Scientist: The target is a DUF1795 domain-containing protein from Hyphomicrobiales, and the stretch we have may be only one domain of it. Target sequence: MMHSKLIALAAMVLLLPTPALAQSDLLGVPGPISFQGQDYVLAWTSQPSDAYFKQEYVPAGQTVQAYTDMVLVEAVAGAITPAQAAALQVQSLAARKETDPVANHEIIHNDATGEVLLDFVVSDLSADPILIEWNAYRYMPLAEGEGVALFAVSRRAYGDEGAREFLGSLGAVRGEAINALAVFDIPTISIR

Colleague: The site combines a helix, carrying Leu88, Gln89, Ser92, Ala95, Arg96 and Thr99, with neighbouring strands. The strands offer greasy and aromatic residues such as Phe120, Val122, Leu131 and Trp44, along with charged ones: Lys54, Glu56, Asp124 and Glu133.

Scientist: The binder is a nanobody, numbered straight along its chain. Starting sequence: QVQLQESGGGLVQAGGSLRLSCAAAGRTDSLYYMGWFRQAPGKEREFVGTMDLSSGSTYYADSVKGRFIISRDNAKNTVYLQMNSLKPEDTAVYYCAADRSISASPIFMEYWGQGTQVTVSS

The predicted pose of the binder on its target:
């Protein structure tokens, strides 16, 4: 008995890969951004409020909807400092730790520059597939005016095996990435 | 895309209670957090409290802890703010906010409602 090859679906991918659409750069950081040997291309921008600006960058072949690696550049205008912004994030993580057993963070203040480095891991173990996310945040004063700029690296793992592998390697990966972030020559982030 | 609509604001005597509602519409299955913020005239917007939509856990600002309670009705994609023992300093426009990020922080909320006025008279 010969196996009948079921229809070879030469499925035309009807979902257009978005050609490199001109994303509106809001912050003077059009990209690409090269970090730890990986290039990140501007893929999404938004302005959720009059004072808050957000830009998302992913490697070629990834999307803001489905990524394992992302760079974020954000800015918040107003009477807030890097230390205050980081403290709010830490408070949120402390509350999350009550139900997220993976949640943890490390924080470093640079009193000379006013910058803060914060890295943290969070999980959603109730999701299908489960999600682990690690973030490294570098908070800076805005170049002009009052407020905070953020340069961030975000990494994700999905599913049981991916999460297990991610958490198992996290100690070495987070150390290397934090050192790289600390010395990275971040482009000037400006609200225009 | 998520749209948020607050309701239930109004005038109430000090010591009284009021319940605000926030209805979420659109891609609500992608939200990790919903919460409440307020802004008094001439002041910066401040955090009131949030709920983690995956666990139901809540977190409150110290100024409202023990007096305000966040709850939800998943069937209606609605989050509530029960405000008890109201004080004149609770007078503000109250905003609902929501975020898709598991890593959300009060200053980086992605979606905002238009706000509802709460006035507490002495």
């Amino acid at each position: 008995m010969m196996h009948s090859k079921l229809i070879a679906l030469a499925a035309m991918v009807l979902l257009l890969p978005t050609p490199a659409l001109a994303q509106s750069d809001l912050l003077g950081v059009p990209g690409p951004i090269s970090f730890q040997g990986q290039d990140y291309v501007l893929a999404w921008t938004s302005q959720p409020s009059d004072a808050y600006f957000k830009q998302e960058y992913v490697p070629a072949g990834q999307t803001v909807q489905a990524y394992t690696d992302m760079v974020l550049v954000e800015a918040v205008a107003g009477a807030i400092t890097p230390a205050q912004a980081a403290a709010l994030q830490v408070q949120s993580l402390a509350a999350r730790k009550e139900t997220d057993p993976v949640a943890n963070h490390e924080i470093i203040h640079n009193d000379a520059t006013g910058e803060v480095l914060l890295d943290f891991v969070v999980s959603d173990l109730s999701a299908d597939p489960i999600l682990i996310e690690w973030n490294a945040y570098r908070y800076m004063p805005l170049a002009e005016g009052e407020g905070v700029a953020l340069f961030a690296v975000s990494r994700r793992a999905y599913g049981d095996e991916g999460a297990r592998e991610f958490l198992g390697s996290l100690g070495a990966v987070r150390g290397e990435a934090i050192n790289a972030l600390a010395v990275f020559d971040i482009p000037t982030i400006s609200i225009r | 895309q998520v749209q948020l609509q607050e309701s239930g604001g109004g005038l109430v005597q000090a010591g009284g209670s009021l319940r605000l509602s926030c209805a979420a519409a659109g891609r609500t299955d992608s939200l990790y957090y919903m919460g409440w913020f307020r802004q008094a005239p001439g002041k910066e917007r401040e955090f009131v409290g949030t709920m983690d939509l995956s666990s139901g856990s809540t977190y409150y600002a110290d100024s409202v802890k023990g007096r305000f309670i966040i709850s939800r009705d998943n069937a209606k994609n609605t989050v509530y703010l029960q405000m008890n023992s109201l004080k004149p300093e609770d007078t503000a426009v109250y905003y609902c906010a929501a975020d898709r990020s598991i890593s959300a922080s009060p200053i980086f909320m992605e979606y905002w409602g238009q706000g509802t006025q709460v006035t507490v008279s002495s």

Colleague: Keep in mind that the structures and the verdicts on binding we discuss are all computed; none has been measured. In the starting model, CDR3 supplies most of the contacts. Ile102 lies against Arg96, Val122 and Leu131, and Glu110 forms a salt bridge with Lys54. CDR1 and CDR2 add polar contacts to Asp124 and Arg96. This is the current lead until something is predicted to beat it.

Scientist: Take Ser105Ala, in CDR3. The serine rests against the target's Gln89. How would Ser105Ala change the interaction with the target?

Colleague: It likely wouldn't change it, by the prediction, so the current lead stays. Ala105 rests against Gln89 just as the serine does. The serine has no hydrogen bond there in the model, so losing its hydroxyl probably costs little.

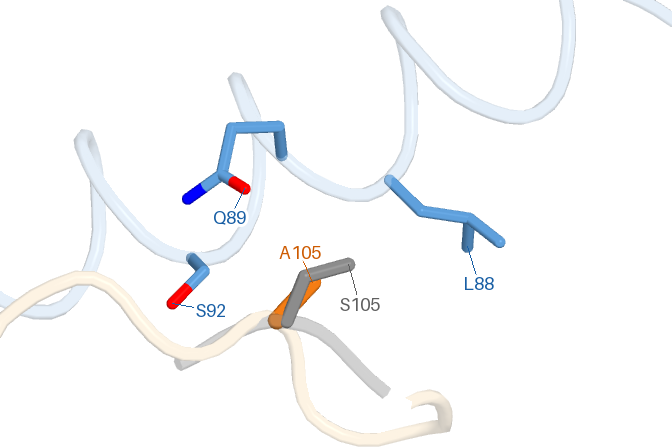
Ser105Ala in close-up, with the old side chain in gray, the new one in orange and the target's Leu88, Gln89 and Ser92 in blue. Here and below, any dashes link polar atoms that lie close in one sampled model; some don't hold up in repeat predictions, and the text doesn't count them.

Scientist: Now CDR1. Tyr32 hydrogen-bonds to the target's Asp124 and lies against it. Can you tell me whether predicted binding gets better or worse with the Tyr32Lys mutant?

Colleague: Worse, most likely, so we keep Tyr32. Lys32 does form a salt bridge with Asp124, but elsewhere the salt bridge between Glu110 and Lys54 disappears from the model. My inference is that a positive charge alone doesn't replace what the tyrosine offers, an aromatic ring plus a hydroxyl.

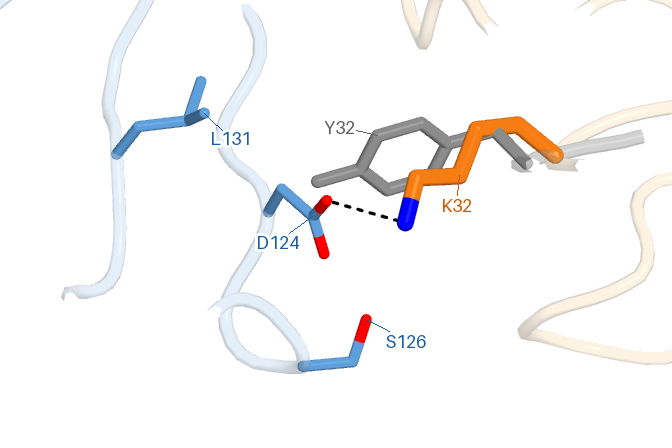
Tyr32Lys in close-up, with the target's Asp124, Ser126 and Leu131.

Scientist: Ala104, in CDR3, touches the target through its backbone, which hydrogen-bonds to Ser92. I'm tempted to drop Ala104His from the panel. Would that mean missing a better binder?

Colleague: No, it is expected to bind about the same, and the current lead is unchanged. The backbone at 104 keeps its bond to Ser92 and adds one to Gln89. The histidine side chain itself gains no listed contact, which may be why so little changes.

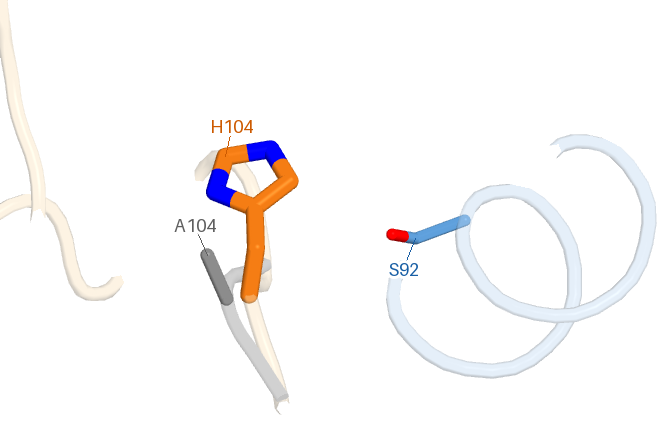
Ala104His in close-up, with the target's Ser92.

Scientist: Here is a double mutant, Tyr32Asn + Glu110Gln. Tyr32 has its hydrogen bond and packing at Asp124, and Glu110, late in CDR3, has its salt bridge with Lys54. Does the pair weaken or strengthen binding to the target?

Colleague: It weakens it, and by a large margin in the prediction, so neither mutation is carried forward. Asn32 has only a slight contact with Asp124. Gln110 sits against Trp44 and hydrogen-bonds to Glu56, but the salt bridge is gone. An uncharged side chain can't pair with Lys54 as glutamate does, which probably hurts. Still, the two mutations come together, so the loss can't be divided between them.

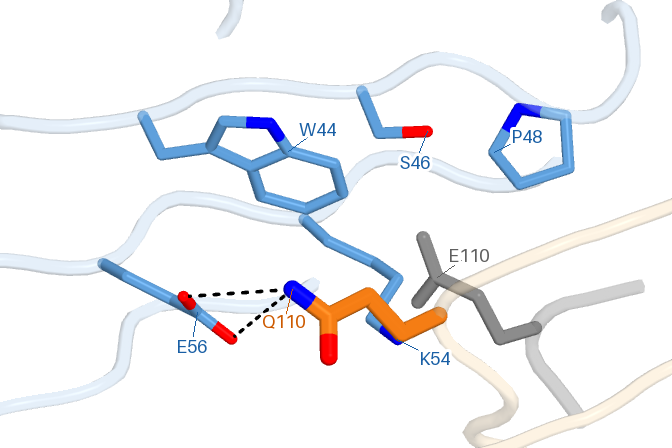
Glu110Gln, from the double mutant, in close-up with the target's Trp44, Ser46, Pro48, Lys54 and Glu56.

Scientist: Ser103 sits mid-CDR3. Its backbone hydrogen-bonds to Gln89, and the residue lies against Phe120 and hydrogen-bonds to Glu133 and Asn135. How would Ser103Ala change the interaction?

Colleague: It would strengthen it, according to the prediction, and Ser103Ala becomes part of the current lead. Ala103 keeps the backbone bond to Gln89 and the contact with Phe120, while the bonds to Glu133 and Asn135 are lost. Perhaps a small, nonpolar side chain simply suits the neighbourhood of Phe120 better, enough to outweigh those bonds.

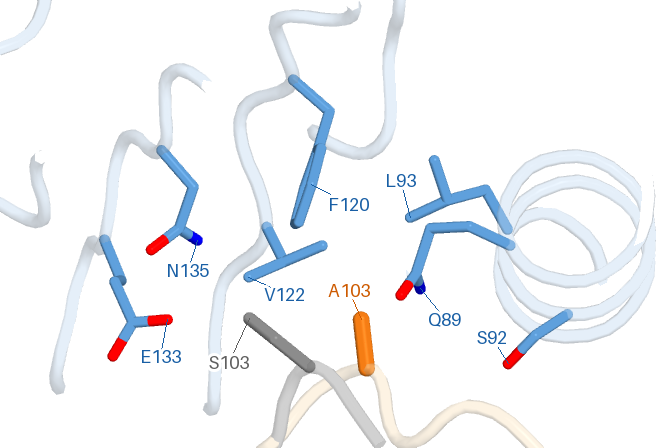
Ser103Ala in close-up, with the target's Gln89, Ser92, Leu93, Phe120, Val122, Glu133 and Asn135.

Scientist: Building on that, consider Ser105Ala + Ile107Glu, both in CDR3. In the current lead Ser105 only grazes Leu88 and Gln89, while Ile107 lies against Ile80 and Ala85. Is predicted binding better or worse with this mutant?

Colleague: Better, most likely, so both mutations join the current lead. Ala105 now rests against Gln89, and Glu107 lies along Leu88. Elsewhere, Asp99 gains a salt bridge with Lys54 and Ser54 a hydrogen bond to Asp124. Ser105Ala alone made little difference in the starting design, which hints that Ile107Glu matters more, but nothing here isolates it.

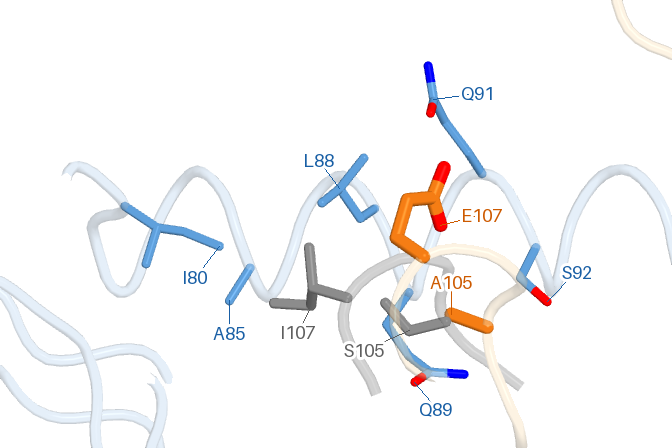
Ser105Ala + Ile107Glu in close-up, with the target's Ile80, Ala85, Leu88, Gln89, Gln91 and Ser92.

Scientist: Then position 107 again. Glu107 lies along Leu88, and the mutation is Glu107Met. If I drop it from the panel, do I miss a better binder?

Colleague: No, drop it; binding is predicted to decline, and Glu107 stays. Met107 still lies against Leu88, and Ala105 now reaches Leu88 too, so the local contacts don't show a clear loss. One possible reading is that this spot prefers a polar side chain to a greasy one, even beside a leucine.

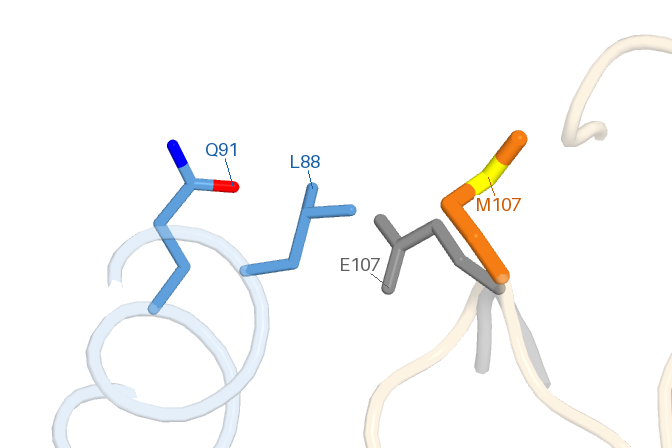
Glu107Met in close-up, with the target's Leu88 and Gln91.

Scientist: Met109, near the end of CDR3, has only slight contact with Pro48 and Tyr52. Does Met109Phe weaken or strengthen binding to the target?

Colleague: Neither; it's steady in the prediction, and the current lead stands. Phe109 has the same slight contact with the same two residues. A side chain that meets so little of the target probably has little leverage, whether it is methionine or phenylalanine.

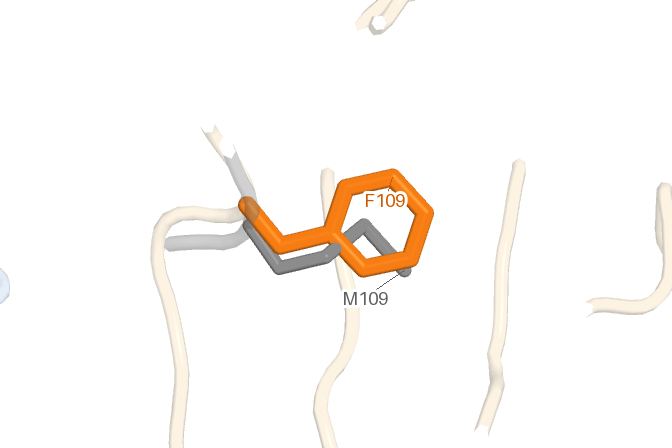
Met109Phe in close-up, where no target residue is close enough to be drawn.

Scientist: Pro106, in CDR3, only skims Ser92 on the helix. How would Pro106Phe change the interaction with the target?

Colleague: It would strengthen it, as modelled, so Phe106 enters the current lead. Phe106 lies against Ser92, and its backbone hydrogen-bonds there, taking over from the backbone of Ala104. Tyr59 also comes to rest against Arg96, and Ile102 against Leu131. The larger aromatic side chain probably helps by covering more of the helix than proline does.

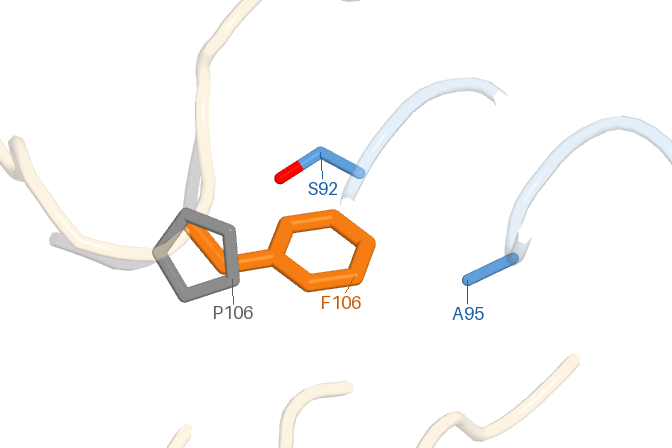
Pro106Phe in close-up, with the target's Ser92 and Ala95.

Scientist: Back to Glu107, still lying along Leu88. Does predicted binding get better or worse with the Glu107Asn mutant?

Colleague: Most likely neither, so the glutamate stays. Asn107 also lies against Leu88. Since asparagine is polar but uncharged, the negative charge itself doesn't seem essential here.

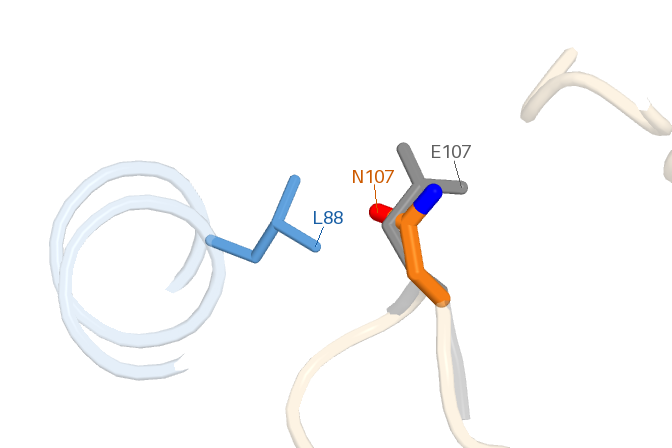
Glu107Asn in close-up, with the target's Leu88.

Scientist: And Tyr32 once more, hydrogen-bonded to Asp124 and packed against it. I'm tempted to drop Tyr32Leu from the panel. Would that lose us a better binder?

Colleague: No, drop it; binding is expected to get worse, and Tyr32 remains. Leu32 has no steady contact with the target at all. Leucine has no polar group to offer Asp124, which likely explains the loss.

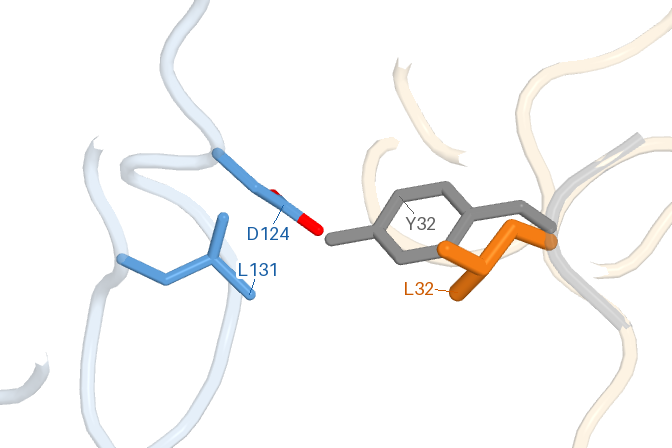
Tyr32Leu in close-up, with the target's Asp124 and Leu131.

Scientist: Ile102 lies against Arg96, Val122, Ser123, Asp124 and Leu131. Does Ile102Leu weaken or strengthen binding?

Colleague: Neither; the prediction holds steady, and isoleucine stays in the current lead. Leu102 keeps all of those contacts except the one with Leu131. The two side chains are alike in size and greasiness, so a near-even result is reasonable.

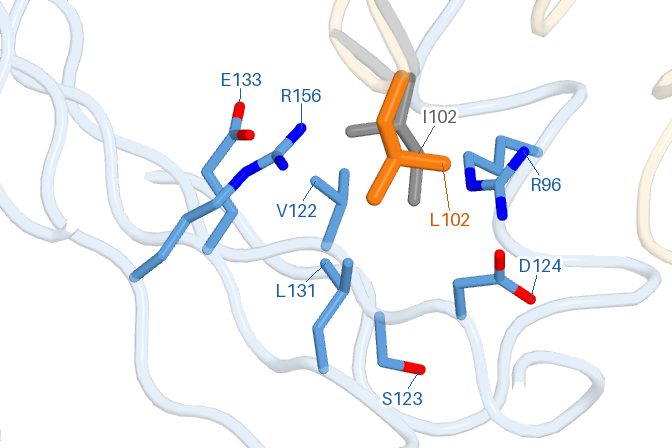
Ile102Leu in close-up, with the target's Arg96, Val122, Ser123, Asp124, Leu131, Glu133 and Arg156.

Scientist: What about Ile102Tyr + Ala103Tyr? Ile102 has the contacts we just covered, and Ala103 has its backbone bond to Gln89 and its place against Phe120. How would the pair change the interaction?

Colleague: It would weaken it, with a large predicted drop, so the current lead keeps Ile102 and Ala103. Tyr102 loses Ser123 and Asp124, though its backbone bonds to Arg96. Tyr103 keeps its earlier contacts and adds Glu133. Farther away, Tyr32 loses its hydrogen bond to Asp124, and Tyr59 loses contacts with Arg96 and Thr99. Two bulky rings may be too much for this spot, but we can't say which one does the harm.

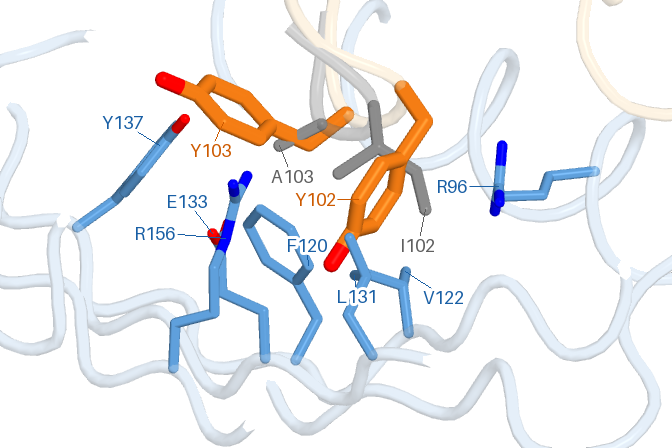
Ile102Tyr + Ala103Tyr in close-up, with the target's Arg96, Phe120, Val122, Leu131, Glu133, Tyr137 and Arg156.

Scientist: In CDR2, Ser57 rests against Thr99. Is predicted binding better or worse with Ser57Gly?

Colleague: Most likely neither, and Ser57 stays. Gly57 has only a faint contact with Thr99, so the serine's small side chain probably contributes little there.

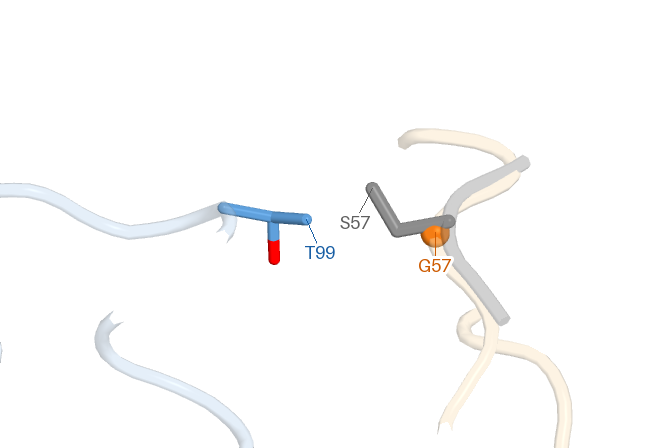
Ser57Gly in close-up, with the target's Thr99.

Scientist: Another pair is Ser54Leu + Glu110Asp. Ser54, in CDR2, hydrogen-bonds to Asp124. Glu110 hydrogen-bonds to Trp44 and Ser46 and forms its salt bridge with Lys54. Would dropping this mutant mean missing a better binder?

Colleague: No, drop it; binding is predicted to fall sharply, and the current lead keeps both residues. Leu54 has little contact with Asp124. Asp110 retains the salt bridge with Lys54 but loses the hydrogen bonds to Trp44 and Ser46, and it lies near the like-charged Glu56. Those lost polar contacts probably matter, though the pair doesn't show which mutation costs more.

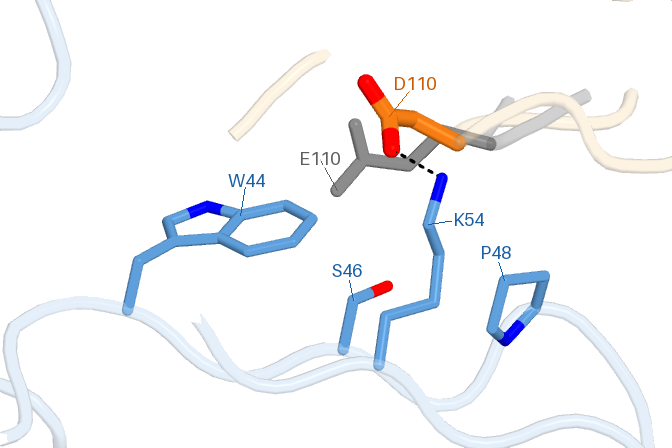
Glu110Asp, from the double mutant, in close-up with the target's Trp44, Ser46, Pro48 and Lys54.

Scientist: Asp99, at the start of CDR3, forms a salt bridge with Lys54. Does Asp99Glu weaken or strengthen binding to the target?

Colleague: Neither; it's steady in the prediction, and Asp99 stays. Glu99 makes the same salt bridge. Both side chains are negatively charged, so either can probably answer Lys54.

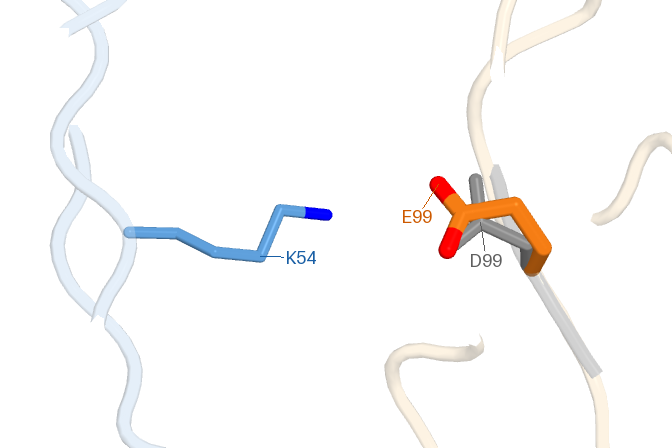
Asp99Glu in close-up, with the target's Lys54.

Scientist: So which design comes out on top?

Colleague: The one carrying Ser103Ala, Ser105Ala, Pro106Phe and Ile107Glu. It is predicted to bind far better than the starting design, and its modelled interface is confident. Whether it really binds is unknown. Final sequence: QVQLQESGGGLVQAGGSLRLSCAAAGRTDSLYYMGWFRQAPGKEREFVGTMDLSSGSTYYADSVKGRFIISRDNAKNTVYLQMNSLKPEDTAVYYCAADRSIAAAFEFMEYWGQGTQVTVSS

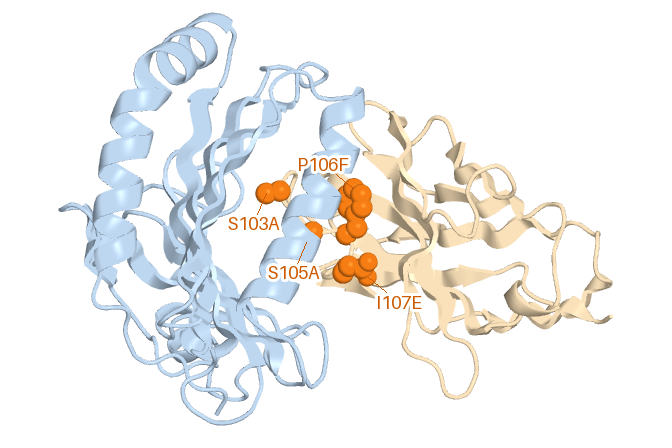
The whole final complex, with the target in pale blue, the binder in pale orange and the side chains that differ from the start as orange spheres.

Scientist: What does this target want from a binder, then?

Colleague: The predictions favor a tyrosine at 32 to meet Asp124; lysine and leucine each look worse there, and asparagine does too as part of a pair. At 102 they favor a mid-sized greasy side chain, isoleucine or leucine, facing Val122 and its neighbours. At 103, beside Phe120, a small alanine looks better than serine. Avoid putting tyrosines at 102 and 103 together.

Scientist: And the rest of CDR3?

Colleague: An aromatic at 106 is favored over proline against the helix at Ser92. At 107, near Leu88, a polar side chain, glutamate or asparagine, looks safer than methionine. A negative charge at 99 suits Lys54, whether from aspartate or glutamate. Keeping glutamate at 110, for Lys54, Trp44 and Ser46, and serine at 54, for Asp124, is the cautious choice, because changes there were only tried in pairs. Positions 57, 104, 105 and 109 look tolerant of the single changes tried, so they are less promising places to seek a gain.